The starting design was a 119-residue nanobody, set against a DUF5678 domain-containing protein from Candidatus Curtissbacteria.

Target sequence: MVENARQRAMESFRQFEKDCDFRNAHLDEWHQEHGHQWVAVFQEELVATAGSKQKLYEELEVKGISKKEAVRAKLGVPRTIPH

Starting nanobody: QVQLQESGGGLVQAGGSLRLSCAASGIDSSGSFMAWYRQTPGKQRERIAIITSDGITDYVDSVKGRFTISRDDAKNTMYLQMNSLIPEDTAVYYCNLAVPSEDFSGEFWGRGTQVTVSS

Predicted starting complex, target first:
Amino acid sequence: MVENARQRAMESFRQFEKDCDFRNAHLDEWHQEHGHQWVAVFQEELVATAGSKQKLYEELEVKGISKKEAVRAKLGVPRTIPH
Amino acid sequence: QVQLQESGGGLVQAGGSLRLSCAASGIDSSGSFMAWYRQTPGKQRERIAIITSDGITDYVDSVKGRFTISRDDAKNTMYLQMNSLIPEDTAVYYCNLAVPSEDFSGEFWGRGTQVTVSS
């Protein structure tokens, strides 16, 4: 029981890190394409874009993706990307 | 703005112990994944311990049984208790925080603290 939860947690953390890298590599492209929308990344794919947080979460729920596991961003916000 | 500050590093004799701390500011670390990494010159940074928001921990084999990661969400701080230190543990230790966020899910790094284990 604890071992299976540990394995899932480790995989989720590793995937979150990869998804952050994927998002960071595409932020400018997505900003040009989608403006100031909200985006979600899961398993190194752009899986949702929406005009509001609520609609983004609804799209993730339909796809069976936990919002906590998805790497999210609002496009067009100035930021420093840590590495 | 988010800042992570490691402390507790230093010089210690083999067999000794150190406790590293990583204090986060500018962000609520509850709900985050937290990790300790280490890096020796000329090698890639290695993740050695992780703790989830629910308190589930994992370690690489080389530190398992000797190191313990923990978190204190009320103090916005993570710890690494390092026991039975050996010279091979000499490295710069970095804390890492992965935060799910509605506005910008983030991964943040501290600047590192040196641990040197003398034989």

Residues are numbered sequentially along each chain, not by an antibody scheme. All structures and effects on binding here were computed, so they are plausible estimates rather than measurements.

The nanobody lay along a target helix. Its Phe33, Ala35, Arg47, Ile50 and Ala98 surrounded the target's Phe13, while its framework residues Tyr37 and Arg47 made polar contacts with the target's Glu17. CDR2 covered the target's Arg6 and Met10, and CDR3 reached across the target's Phe16 to the strand bearing Val71 and Arg72. Each round mutated the baseline, meaning the best design so far.

## Round 1: position 104

Tryptophan went in place of Phe104, a CDR3 residue resting against the target's Arg23, Leu27, Ala73, Arg79 and Ile81. The variant was predicted to bind about as well, and the baseline stood. Tryptophan touched the same residues, so its larger ring apparently added nothing useful.

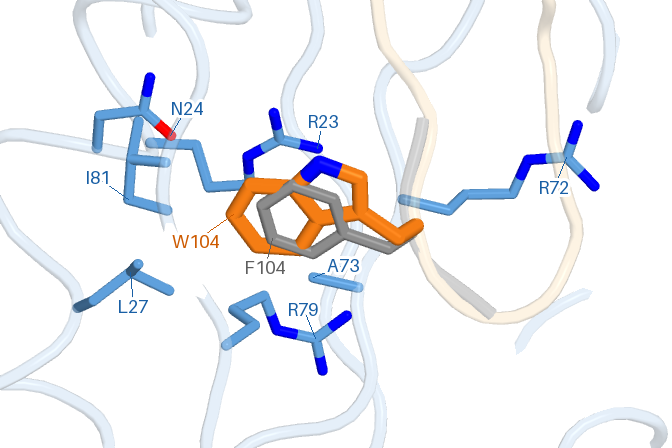
Tryptophan (orange) in place of Phe104 (gray), with target residues including Arg23, Leu27 and Arg79 in blue. In every panel, a dashed line is a polar contact in that particular model; only those that persist from model to model count as bonds in the text.

## Round 2: position 107

This round put glycine in place of CDR3's Glu107, which touched the target's Glu17 and lay near its similarly charged Asp21. Predicted binding was worse, with no reliable pose. Any relief from repulsion may have been outweighed by lost packing or a floppier loop.

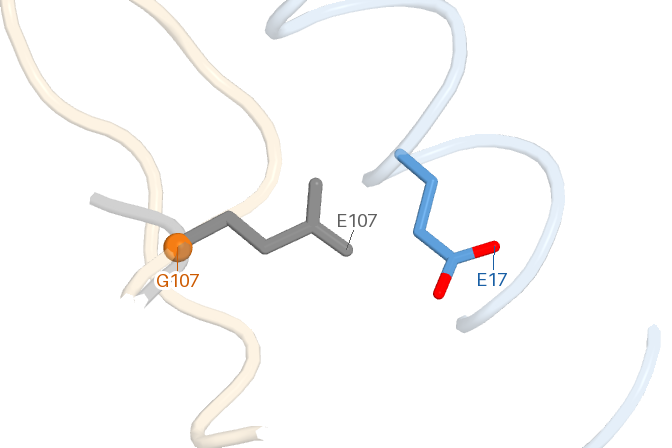
Glycine in place of Glu107, overlaid on the earlier pose beside the target's Glu17.

## Round 3: positions 35 and 105

Threonine in place of Ala35 came with alanine in place of Ser105. Ala35, in CDR1, touched the target's Phe13. Ser105, in CDR3, lay against the target's Phe16 and Val71 and hydrogen-bonded to its Arg23 and Arg72. The pair was predicted to bind worse and could not be placed confidently. Either crowding by threonine or loss of the serine hydroxyl could have been responsible.

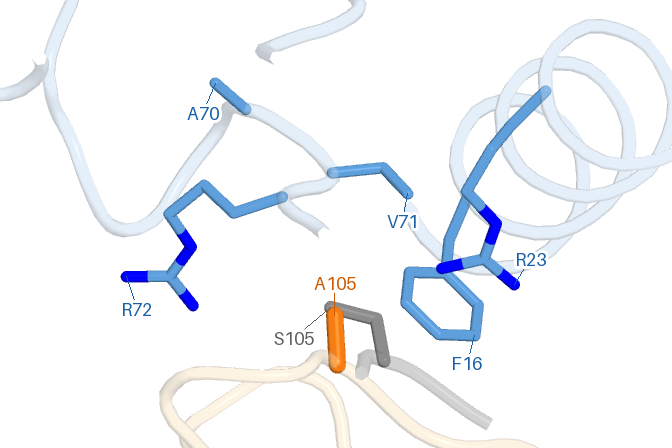
Alanine in place of Ser105, near the target's Phe16, Val71 and Arg72.

## Round 4: position 50

Leucine was tried in place of Ile50, a CDR2 residue packed against the target's Met10 and Phe13. Predicted binding hardly changed, and isoleucine stayed. Leucine kept both contacts, suggesting that this hydrophobic patch accepted either shape.

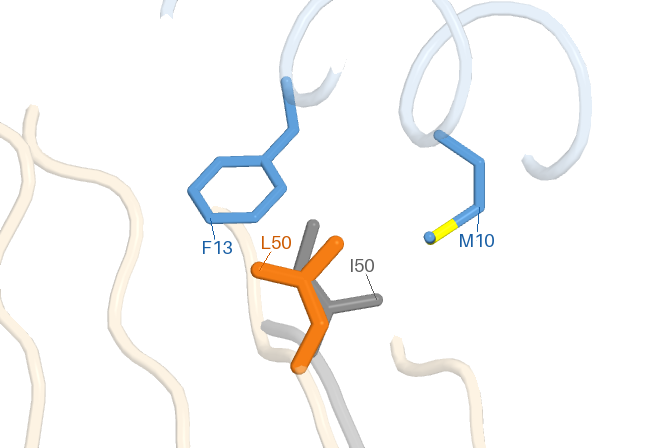
Leucine in place of Ile50, beside the target's Met10 and Phe13.

## Round 5: position 56

Next came tryptophan in place of Ile56, where CDR2 met the target's Ala5 and Arg6. This variant was predicted to bind worse, and its pose was uncertain. The indole may have been too bulky to lie against the helix.

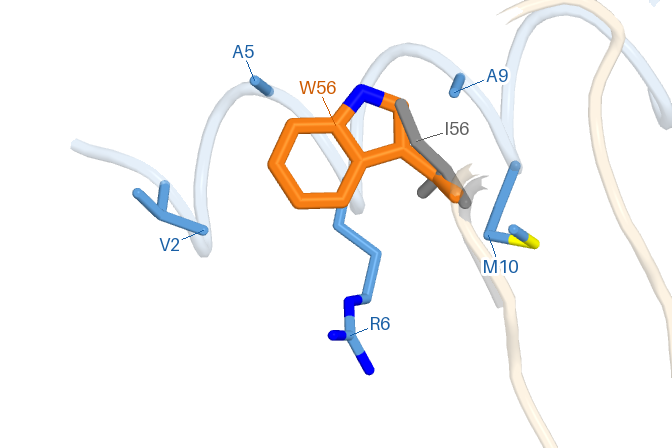
Tryptophan in place of Ile56, near the target's Ala5, Arg6 and Met10.

## Round 6: position 101

Glutamine went in place of CDR3's Ser101, which only grazed the target's Arg72. The prediction was for worse binding, without a dependable pose. So faint an original contact did not explain the loss.

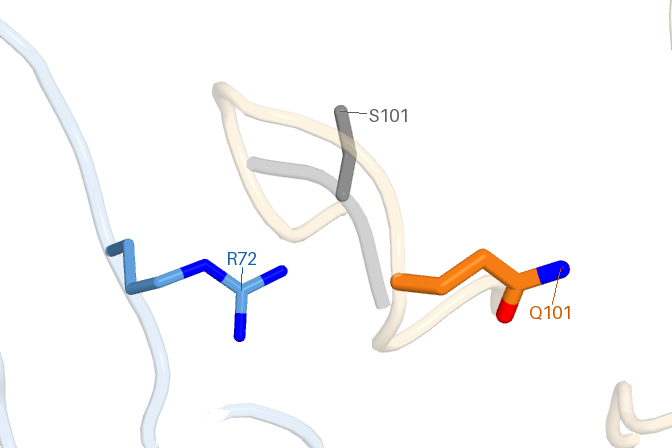
Glutamine in place of Ser101, beside the target's Arg72.

## Round 7: positions 33 and 99

The mutations were histidine in place of CDR1's Phe33, which packed against the target's Phe13, and asparagine in place of CDR3's Val99, which brushed the target's Phe16. Together they were predicted to bind worse, and no convincing complex emerged. Both added polarity beside aromatic rings, a plausible cost that could not be assigned to either alone.

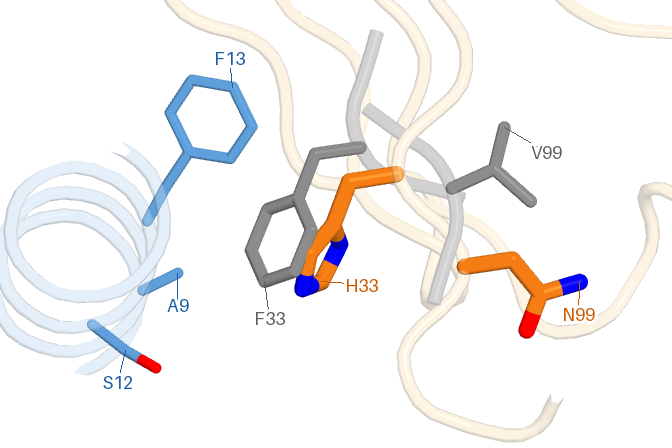
Histidine in place of Phe33 and asparagine in place of Val99, with the target's Ala9, Ser12 and Phe13.

## Round 8: positions 100 and 103

CDR3 received tryptophan in place of Pro100 and tyrosine in place of Asp103. The proline touched the target's Phe16 and Lys68; the aspartate touched the target's Trp38 and shared a backbone hydrogen bond with its Lys74. Binding was predicted to be worse, with the placement left unresolved. Two large rings together may have overfilled the space around the loop.

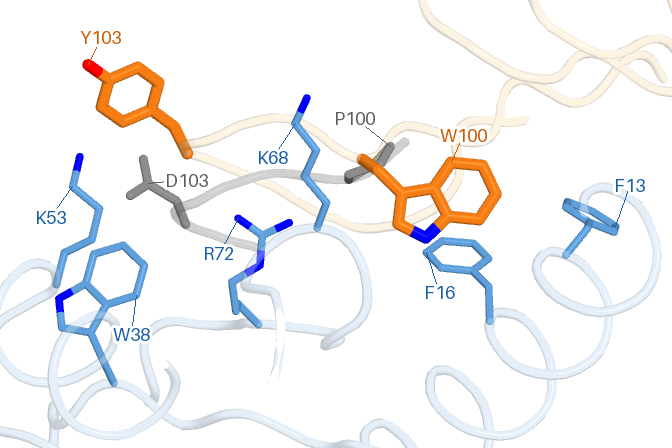
Tryptophan in place of Pro100 and tyrosine in place of Asp103, near the target's Phe16, Trp38 and Lys68.

## Round 9: position 35

Proline was put in place of Ala35, beside the target's Phe13. The variant was predicted to bind better and became the baseline. Proline kept that contact, and the binder's Phe33 gained one with the target's Ser12, although the binder's Arg47 and Glu107 lost interactions with the target's Glu17. The compact, nonpolar ring may have fitted the target's Phe13 more snugly in this pose.

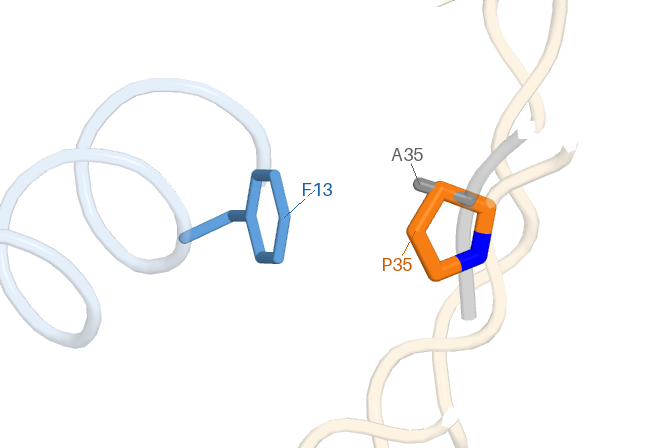
Proline in place of Ala35, against the target's Phe13.

## Round 10: positions 58 and 105

Threonine in place of Asp58 was combined with tyrosine in place of Ser105. Asp58, in CDR2, formed a salt bridge with the target's Arg6 and touched its Met10, while Ser105 held the target's strand at Arg72. The combination was predicted to bind far worse and had no trustworthy pose. Losing the charge pair, forcing a ring into the serine's place, or both could account for this.

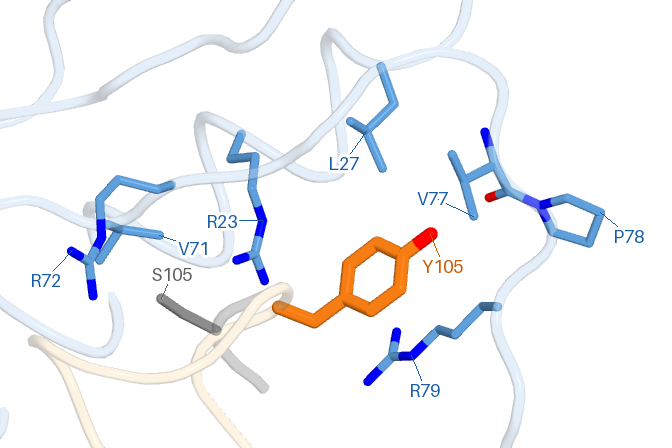
Tyrosine in place of Ser105, among the target's Arg23, Val71, Arg72 and Arg79.

## Round 11: positions 50 and 105

Methionine went in place of Ile50, next to the target's Met10 and Phe13, and alanine in place of Ser105, next to the target's Arg72. Predicted binding was worse, and the pose was doubtful. Alanine at 105 had now appeared in two losing pairs, which hinted that the hydroxyl mattered without proving it.

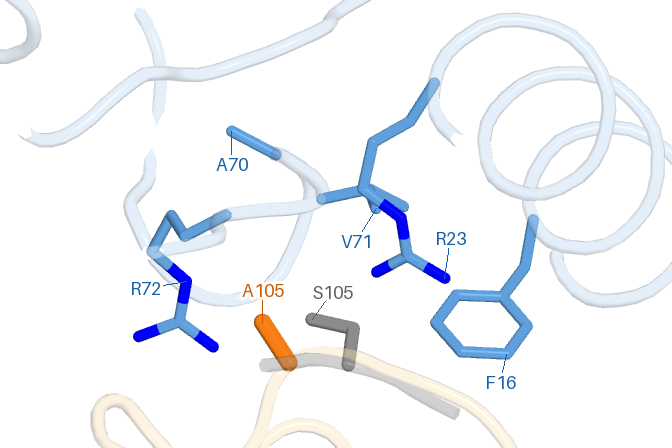
Alanine in place of Ser105, with the target's Phe16, Arg23 and Arg72.

## Round 12: position 106

Aspartate was introduced in place of Gly106, a CDR3 residue scarcely in contact with the target's Phe16. This design was predicted to bind far better and took over as the baseline. Asp106 formed salt bridges with the target's Arg23 and Arg79, and the pose shifted. In the framework, Gln39 and Arg45 gained hydrogen bonds to the backbone of the target's His83 and Pro82, respectively. A carboxylate between two arginines probably anchored the new arrangement.

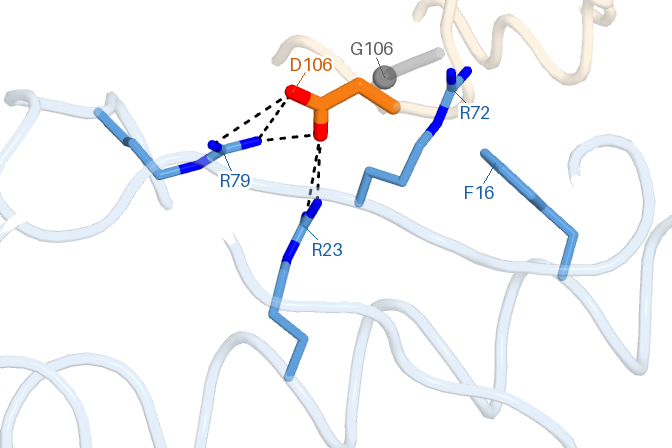
Aspartate in place of Gly106, near the target's Arg23 and Arg79, with the old binder overlaid on the new pose.

## Round 13: positions 33 and 105

Tyrosine in place of Phe33 accompanied threonine in place of Ser105. Phe33 touched the target's Phe13, and Ser105 now hydrogen-bonded to the target's Ala70 and Arg72. The result was predicted to bind far worse. Both new residues reached the target's Phe16, and threonine retained hydrogen bonds to Ala70 and Arg72. However, the framework's Tyr37, Gln39 and Tyr94 lost contacts with the target's Glu17, His83 and Pro82. Added bulk may have nudged the nanobody out of position.

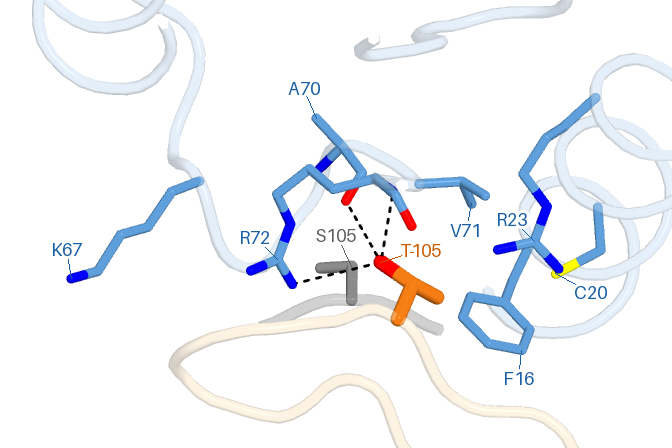
Threonine in place of Ser105, near the target's Phe16, Ala70 and Arg72.

## Round 14: positions 29 and 33

CDR1 received valine in place of Ser29, which had no consistent target contact, and tyrosine in place of Phe33, beside the target's Phe13. Binding was predicted to be about the same, so neither was kept. Valine found no steady partner, and tyrosine preserved the aromatic contact. This tolerance pointed to threonine as the likelier cause of the loss in round 13.

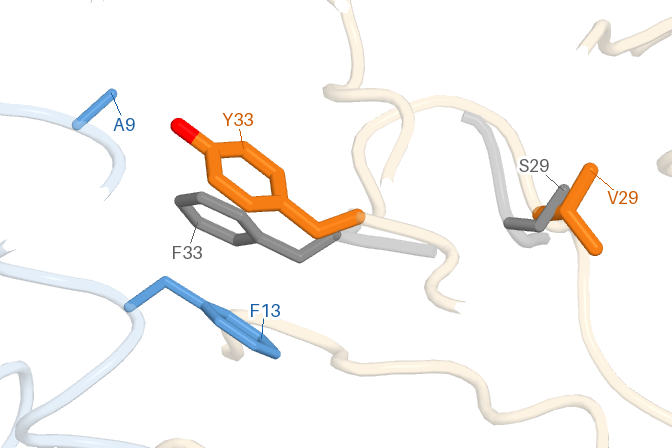
Valine in place of Ser29 and tyrosine in place of Phe33, with the target's Ala9 and Phe13.

## Round 15: position 104

Tryptophan was tried again in place of Phe104, whose backbone now hydrogen-bonded to the target's Arg72. This time it was predicted to bind far worse. It only skimmed the target's Arg72 and Arg79. The binder's Glu102 and Asp103 gained salt bridges, but its Tyr37, Arg45 and Trp109 lost contacts with the target's Glu17, Pro82 and Thr80. A ring tolerated in the original pose seemingly disturbed the shifted one.

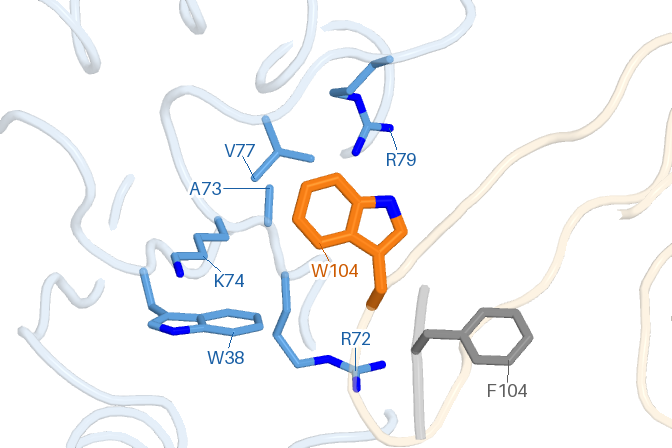
Tryptophan in place of Phe104, near the target's Arg72 and Arg79, with the old binder overlaid on the new pose.

## Round 16: positions 35 and 50

Alanine returned in place of Pro35, together with leucine in place of Ile50. Both old residues touched the target's Phe13, and Ile50 also met its Met10. The pair was predicted to bind better and was carried forward. Leucine kept both contacts, while alanine made only marginal contact. The binder's Glu102 and Ser105 gained polar interactions with the target's Lys67, and Ser105 settled against the target's Phe16. Repacking around the helix may have helped, but neither mutation was tested alone on this baseline.

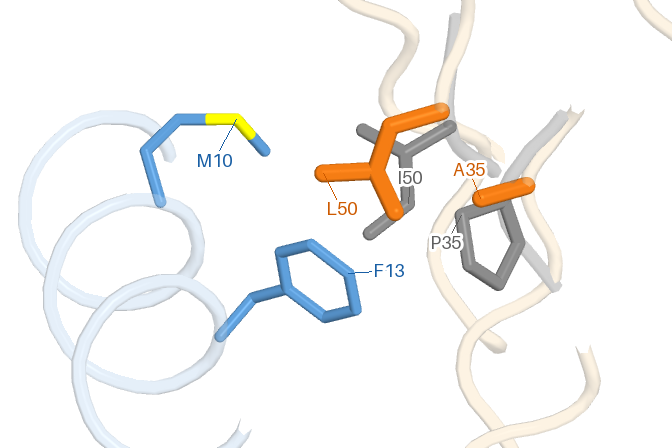
Alanine in place of Pro35 and leucine in place of Ile50, beside the target's Met10 and Phe13.

## Round 17: positions 100 and 103

Isoleucine went in place of Pro100, which lay against the target's Phe16 and Lys68, and tyrosine in place of Asp103, whose backbone hydrogen-bonded to the target's Tyr57. Predicted binding was better, and this became the baseline. Isoleucine retained proline's contacts, whereas tyrosine touched the target only lightly. The binder's Ser101 gained a backbone hydrogen bond with the target's Lys68, and its Phe104 and Glu107 packed against the target's Arg72 and Phe16, respectively. The loop apparently reseated, though the credit could not be divided. Isoleucine may have fitted where round 8's tryptophan did not, but the pose had also changed.

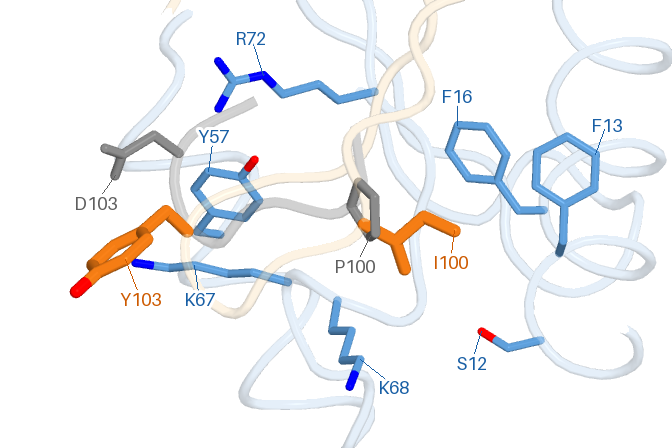
Isoleucine in place of Pro100 and tyrosine in place of Asp103, near the target's Phe16, Tyr57 and Lys68.

## Round 18: position 106

This round put isoleucine in place of Asp106, the partner of the target's Arg23 and Arg79. The variant was predicted to bind far worse, and no credible pose remained. A hydrocarbon side chain cannot form salt bridges, so the result supported charge pairing as the reason aspartate suited this site.

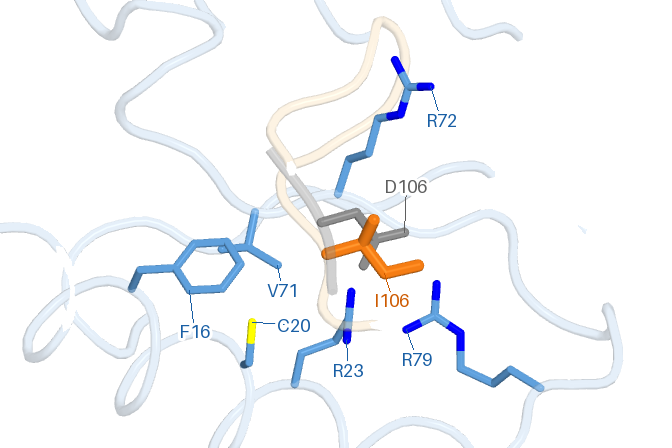
Isoleucine in place of Asp106, overlaid on the earlier pose near the target's Arg23 and Arg79.

## Round 19: position 104

Aspartate was tested in place of Phe104, which now packed against the target's Arg72. It was predicted to bind worse, and phenylalanine stayed. Aspartate merely brushed the target's Tyr57 and Arg72 without forming a salt bridge, and the binder's Ser105 lost contact with the target's Phe16. A nearby arginine was apparently not enough to make an acid more useful than the phenyl ring.

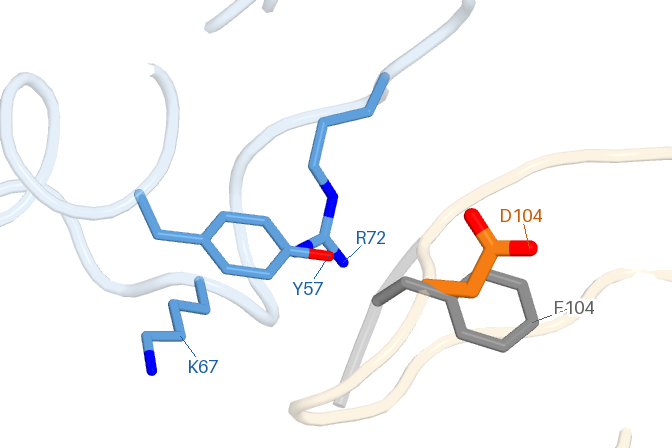
Aspartate in place of Phe104, near the target's Tyr57, Lys67 and Arg72.

## What the predictions favored

The best design came from round 17. It carried Leu50, Ile100, Tyr103 and Asp106, with position 35 back at alanine. It was predicted to bind far better than the start, with a confidently modelled interface.

Final nanobody: QVQLQESGGGLVQAGGSLRLSCAASGIDSSGSFMAWYRQTPGKQRERIALITSDGITDYVDSVKGRFTISRDDAKNTMYLQMNSLIPEDTAVYYCNLAVISEYFSDEFWGRGTQVTVSS

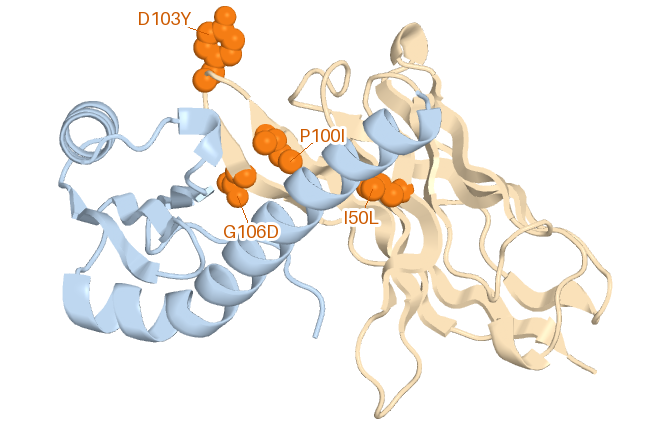
The final complex, with the target pale blue, the binder pale orange and side chains differing from the start as orange spheres.

The clearest predicted preference was for an acid at binder position 106, pairing with the target's Arg23 and Arg79. The target's Met10, Phe13 and Phe16 were best covered by nonpolar side chains: an aromatic at binder position 33, leucine at 50, alanine at 98 and isoleucine at 100. Along the target's Lys68 to Arg72, the predictions favored small serines at 101 and 105, both making backbone hydrogen bonds, and phenylalanine at 104.

Around this core, the binder's Asp58 paired with the target's Arg6, its Tyr37 and Arg47 with Glu17, and its Glu107 with Arg23 and Asn24. The framework's Gln39, Arg45, Tyr94 and Trp109 held the target's tail, although no framework position was itself mutated.

The predictions disfavored losing the acid at 106, tryptophan at 56, glutamine at 101, glycine at 107 and, in the shifted pose, tryptophan or aspartate at 104. Every variant replacing Ser105 also fared worse, though each carried a second mutation, so the predictions tentatively favored leaving that serine alone.